A binder for this site on the repressor has to cope with mixed chemistry: the surface is mostly helical, and its greasy side chains lie right beside charged ones. Covering the former sheds water favorably, while burying the latter without a partner is costly.

The target sequence: MNGVDIVDMKHVDDIFQTFGGTASLAKAIDVKNSAASEMKRRKSIPVRYWPRLIHAAIERDIALTNDMLVDMHISEEIRKGAS

The starting minibinder, 94 residues long: STSPKKLKKIFIKELKEAVKELKKDNPGGDPVLIKAVKLVENVVKDLEKAPSDAKSLAKALKKAIKKLEGFDKSKVFVQIVYALFKRFVKILES

Modelled complex:
């Protein structure tokens, strides 16, 4: 199996890494680099971009679903509140 | 660990954010989206009124999941709302 591939995507940051960085993600979902940088800083990708993100993931053979996106984003909000 | 009261606040915040984001992407006024947004807005109201214990919050969300089962699940925004409600219930019952 190809177990050396990446990434058990547990965190929103892992999405950016899996797509090859912030600029690559920006291109993949057709947003400005500044918008993608803000998403990374906030550790939150607005829901309106999730369809584009899932479509881009399919094109790249990356397993990404709405359930995963919800889990990552809600987990991030819980972590922010725990500190 | 995160208390049910804190989880309630997080869930309400996330549902309000999702409504805002989904409305931004509805230039054609899709009636299924409009109904889904209304359902989510009603869930926010139900959560605000519900006791802040895990069981009461999960009950309100499960009622919403049941109503959402009548929606067209080929619509991506319906899938997103469904995923949110399911995840919240899972967290409350863990």
């Amino acid at each position: 199996m190809n177990g050396v591939d990446i990434v058990d995507m547990k965190h929103v940051d892992d999405i950016f890494q899996t797509f090859g960085g912030t600029a690559s993600l920006a291109k993949a979902i057709d947003v400005k680099n500044s918008a993608a940088s803000e998403m990374k800083r906030r550790k939150s990708i607005p829901v309106r971009y999730w369809p584009r993100l899932i479509h881009a993931a399919i094109e790249r053979d990356i397993a990404l679903t709405n359930d995963m996106l919800v889990d990552m984003h809600i987990s991030e909000e819980i972590r922010k509140g725990a500190s | 660990s995160t208390s049910p009261k804190k989880l309630k606040k997080i869930f309400i915040k996330e549902l309000k954010e999702a409504v805002k984001e989904l409305k931004k992407d509805n230039p054609g006024g899709d009636p299924v989206l409009i109904k889904a947004v209304k359902l989510v807005e009603n869930v926010v109201k139900d959560l605000e009124k519900a006791p802040s214990d895990a069981k009461s919050l999960a009950k309100a969300l499960k009622k919403a999941i049941k109503k959402l089962e009548g929606f067209d699940k080929s619509k991506v925004f319906v899938q997103i709302v469904y995923a949110l409600f399911k995840r919240f219930v899972k967290i409350l019952e863990s």

At the outset, the binder's helix 1 ran from target Glu77 and Ile78 to Val47 and Arg48, while its helix 4 lay across target Trp50, Val70 and Ile74. All structures and outcomes here were computed, not measured. Each step modified the incumbent, meaning the best design up to that point.

Step 1 combined E14D, I80A and R87G, and with those swaps made, binding was predicted to be far poorer. On helix 4, Ile80 had covered target Val47 and Trp50, and Arg87 had formed a salt bridge with target Asp71. On helix 1, Glu14 had rested against target Ile74 and Glu77. All three side chains were cut back together and no reliable complex emerged, so the blame could not be divided.

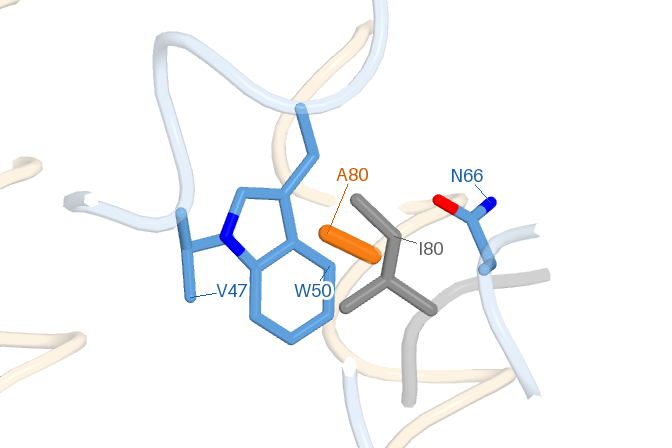
I80A, with the old side chain in gray, the new one in orange, and target Val47, Trp50 and Asn66 in blue. Only one of the repeated predictions is pictured each time, with dashes for its possible hydrogen bonds; the text follows the consensus of the predictions, so the two can differ.

For the I10W variant in step 2, predicted affinity improved. Ile10 on helix 1 had touched target Glu77 and Ile78. In a shifted pose, the larger indole reached target His73, Ile74 and Glu77 and hydrogen-bonded to the last, while binder Glu14 found the backbone of target Val47. These gains apparently outweighed a lost salt bridge between binder Lys13 and target Glu77, and the variant became the incumbent.

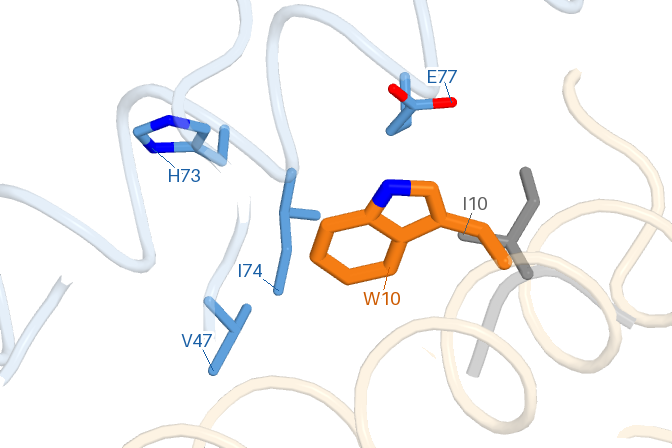
I10W near target His73, Ile74 and Glu77, with the old binder overlaid on the new pose.

With A18L applied in step 3, modelled binding was sharply reduced. Ala18 on helix 1 had only grazed target Val47 and Arg48, and the leucine version could not be placed with confidence. Perhaps this arrangement left too little room for it.

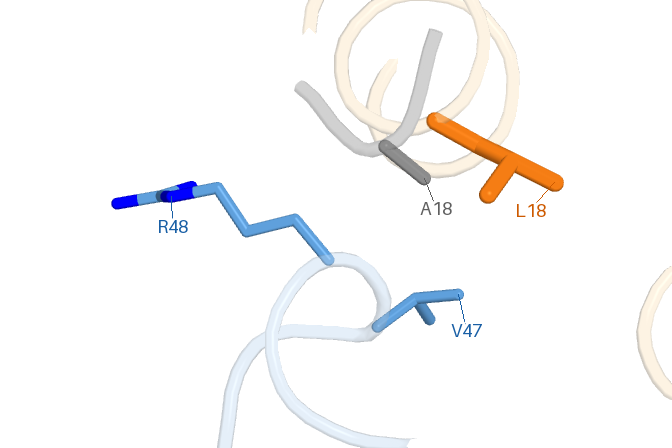
A18L beside target Val47 and Arg48.

Step 4, E14I with L84F and F88M, was flagged as far down in predicted affinity. On helix 4, Phe84 traded leucine's contact with target Val47 for Ile74, which Met88 also reached. Ile14, however, could not replace glutamate's hydrogen bond and found no stable partner, and binder Glu21 lost its salt bridge to target Arg52.

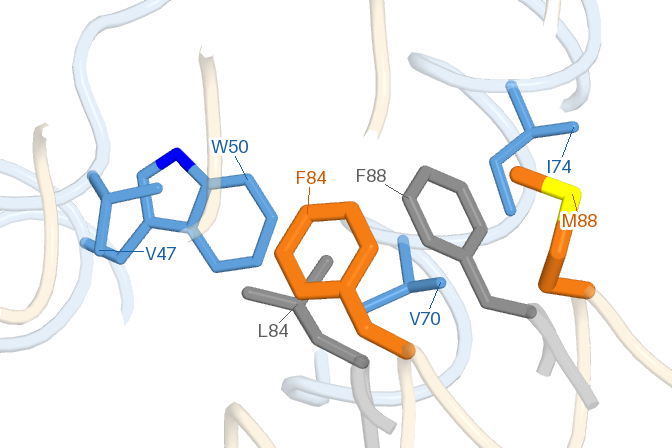
L84F and F88M with target Val47, Trp50, Val70 and Ile74.

When E14I was made alone in step 5, binding was again expected to be far poorer. The bond to the target's Val47 backbone vanished, and the isoleucine merely brushed target Ile74 and Glu77. The pose moved and binder Trp10 lost its own hydrogen bond, suggesting that Glu14 had helped hold the orientation that suited the tryptophan.

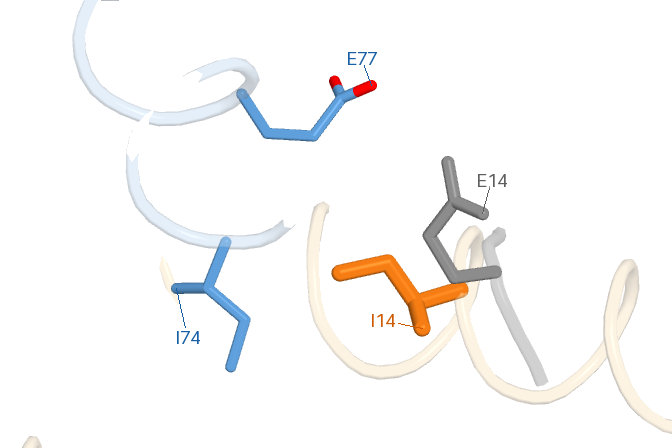
E14I near target Ile74 and Glu77, with the old binder overlaid on the new pose.

For step 6's I80F variant, computed affinity declined steeply. The ring kept isoleucine's contacts with target Trp50 and Pro51 and added Val47 and Asn66. Elsewhere, binder Trp10 and Gln79 lost their hydrogen bonds to the target, so the extra bulk may have disturbed the wider fit.

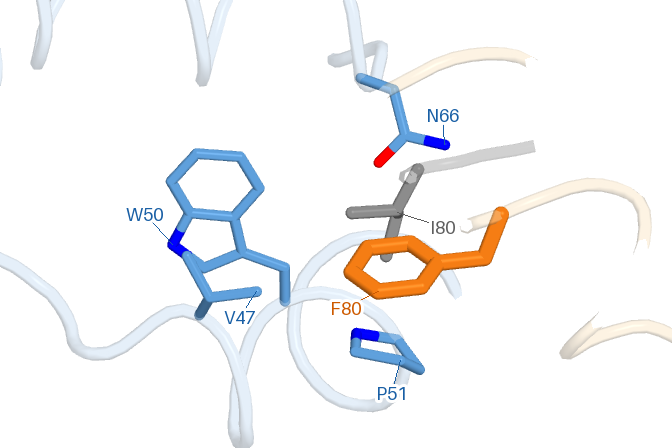
I80F among target Val47, Trp50, Pro51 and Asn66.

With E14D, I80K and R87P applied in step 7, predicted binding was greatly reduced, and no trustworthy pose remained. Each swap was a plausible culprit. Aspartate shortened a hydrogen-bonding side chain, lysine put charge where Ile80 had met target Trp50 and Pro51, and proline removed the salt bridge to target Asp71 while threatening helix 4 itself.

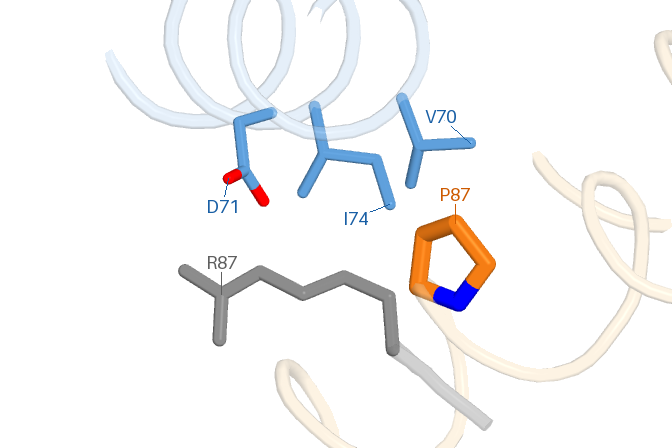
R87P by target Val70, Asp71 and Ile74, with the variant superimposed on the earlier pose.

Step 8 paired E14I with L84F, and the affinity prediction came back down. Ile14 exchanged glutamate's hydrogen bond for contact with target Glu77, and Phe84 lay against target Trp50, Val70 and Ile74. As the binder shifted, its Trp10 left target His73 and Ile74. The loss was milder than with E14I alone, hinting that the phenylalanine partly compensated.

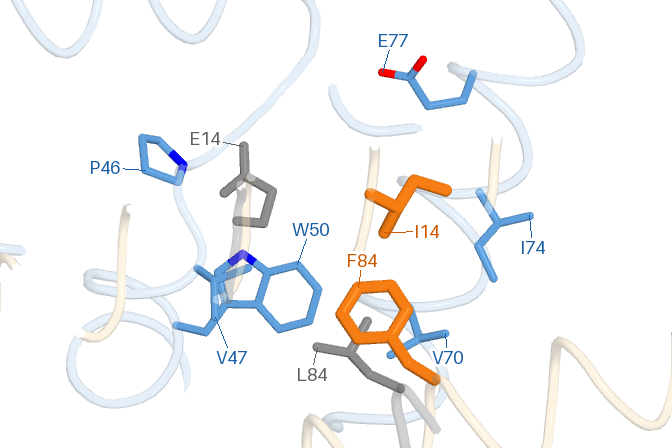
L84F and E14I with target residues including Trp50, Val70, Ile74 and Glu77.

Once L7N and I91L were made in step 9, binding was predicted to be much poorer. Leu7 on helix 1 had scarcely reached target Glu77, while Ile91 on helix 4 had leaned on target Ile74. The variant had no dependable pose, which those modest contacts did not readily explain.

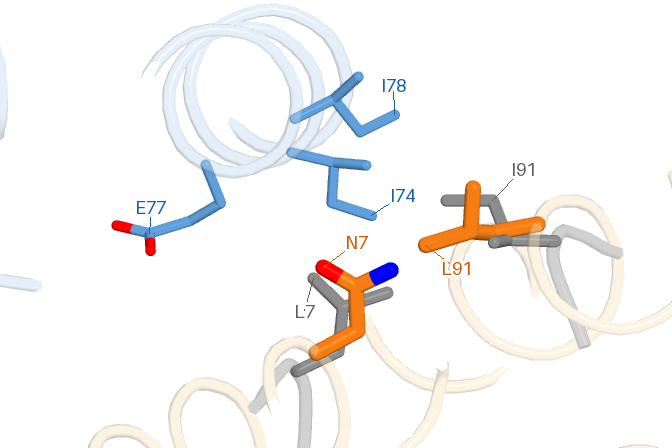
I91L and L7N near target Ile74, Glu77 and Ile78.

For the E14H and L84V variant in step 10, modelled affinity fell heavily. Binder Glu14 had bonded to the target backbone, and Leu84 had spanned target Val47, Trp50 and Val70. Histidine may have missed that bond, or valine may have been too short, but there was no convincing complex to inspect.

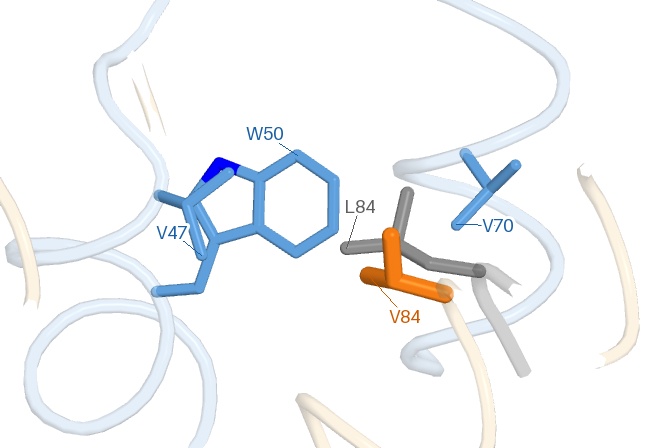
L84V facing target Val47, Trp50 and Val70.

With Q79Y and L84I applied to helix 4 in step 11, expected binding was strongly reduced. Ile84 retained leucine's partners, but Tyr79 gave up glutamine's hydrogen bond to target Asn66 with no lasting contact in return. The hydrogen bond from binder Trp10 and the salt bridge from binder Glu21 also disappeared.

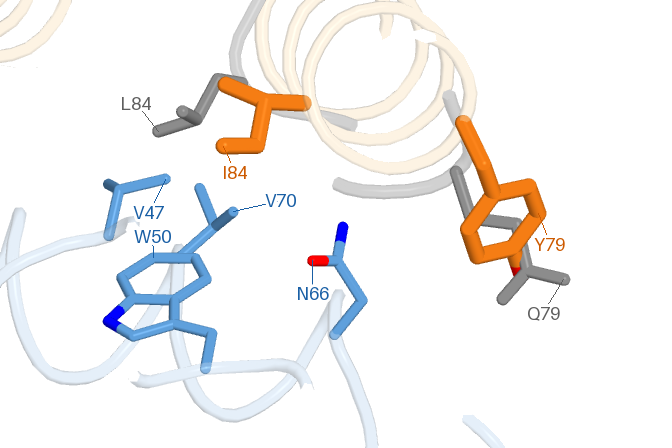
L84I and Q79Y with target Val47, Trp50, Asn66 and Val70.

Step 12, A83L, registered as up in predicted affinity. Ala83 on helix 4 had hardly reached target Asn66, Asp67 and Val70. Leucine settled against the first two, and binder Ile80 picked up target Asn66 as well. The longer side chain probably filled spare space, even though its neighbors were polar. Leu83 joined Trp10 in the incumbent.

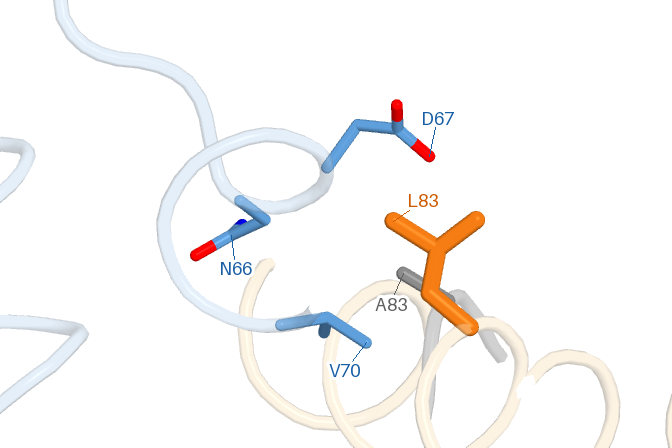
A83L beside target Asn66, Asp67 and Val70.

When W10I, E14I and L84F were made in step 13, binding was predicted to be better. The pose shifted: the restored Ile10 gave up tryptophan's hydrogen bond and returned to target Glu77 and Ile78, and binder Lys13 regained its salt bridge. Ile14 met target Ile74 and Glu77 instead of Val47, while Phe84 covered target Trp50, Val70 and Ile74. The same swaps at 14 and 84 had lost in step 8, so their value seemed to depend on position 10, position 83 or both. All three were carried forward.

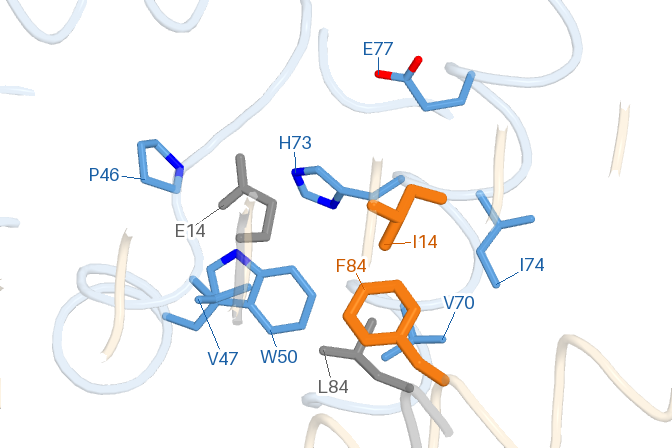
L84F and E14I amid target Val47, Trp50, Val70, His73, Ile74 and Glu77.

For the I80N variant in step 14, computed affinity dropped a long way. Ile80 had sat against target Trp50, whereas asparagine lay by target Val47 and Pro51, and binder Phe84 lost target Ile74. A polar amide was probably a poor match for this hydrophobic patch.

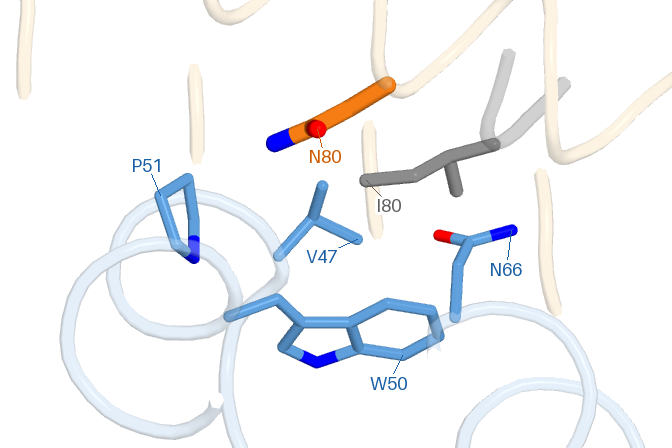
I80N near target Val47, Trp50, Pro51 and Asn66.

With A18L and D25A applied to helix 1 in step 15, predicted binding was enhanced. Leu18 made solid contact with target Val47, which alanine had only skimmed, and Ala25 stayed against target Arg48 as aspartate had. Binder Glu21 also gained a hydrogen bond to that arginine's backbone. The contrast with step 3 could reflect either the changed background or D25A. Both swaps entered the incumbent.

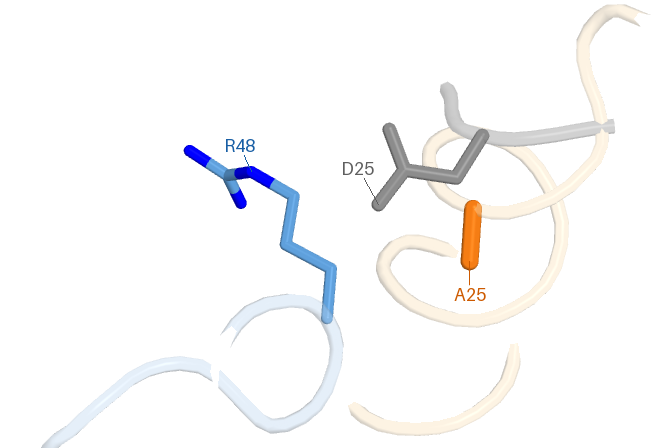
D25A beside target Arg48.

Step 16 brought F11I, F77V and F84Y, and the predicted affinity was marked down. Tyr84 kept the same target partners, and position 11 on helix 1 lost only a glancing touch on target Ile74. Binder Phe77 on helix 4 had covered target Val47, Arg48 and Pro51, none of which valine held. That made F77V a reasonable suspect, though it was never tested alone.

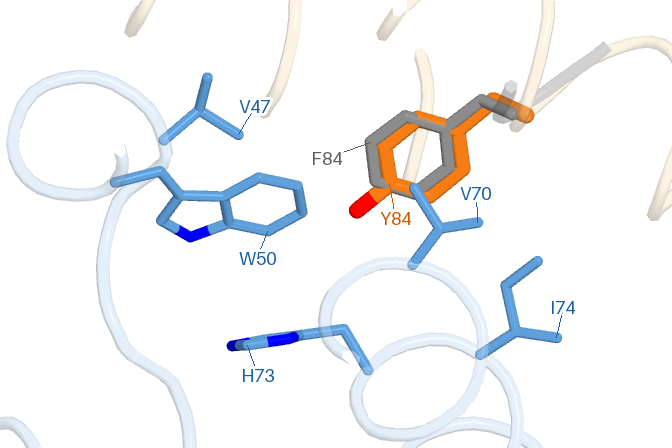
F84Y with target residues including Trp50, Val70 and Ile74.

When I91M was made in step 17, binding was expected to be comparable. Methionine reached target Ile74 and Ile78, which isoleucine had only brushed, but binder Leu7 lost target Ile78 and binder Leu83 lost target Val70. Gains and losses seemingly cancelled, and the incumbent stayed.

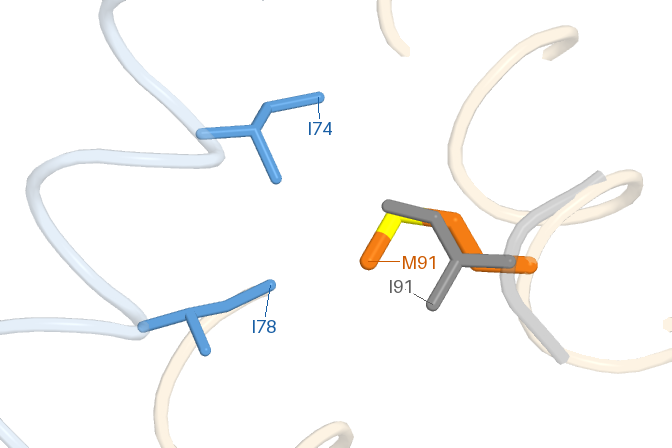
I91M next to target Ile74 and Ile78.

The best design overall was the one from step 15, predicted to bind far better than the start. It carried E14I, A18L, D25A, A83L and L84F, with position 10 back at isoleucine.

Its sequence: STSPKKLKKIFIKILKELVKELKKANPGGDPVLIKAVKLVENVVKDLEKAPSDAKSLAKALKKAIKKLEGFDKSKVFVQIVYLFFKRFVKILES

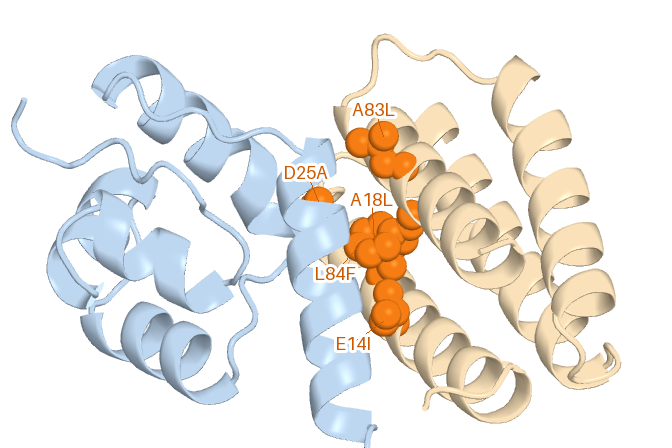
The whole final complex, with the target in pale blue, the binder in pale orange and side chains that differ from the start as orange spheres.

For this target, the predictions favored a hydrophobic face across two helices, supported by salt bridges. On helix 1, that meant aliphatic Leu7, Ile10 and Ile14 along target Ile74, Glu77 and Ile78, plus Leu18 on target Val47. On helix 4, it meant aromatic Phe77 over target Val47 and Pro51, Ile80 and Phe84 around target Trp50, Leu83 by target Asn66 and Asp67, and Phe88 on target Ile74. Binder Lys13, Glu21 and Arg87 supplied opposite charges for target Glu77, Arg48 and Asp71, respectively.

The predictions disfavored either an amide or an aromatic ring at binder position 80, along with combinations that shrank Phe77, removed Arg87 or put a beta-branched residue at 84. Ile14 and Leu18 were favored only in company, as each fared badly when added alone to the Trp10 design, so hydrophobic swaps at those positions were best judged together with the rest of the binding face.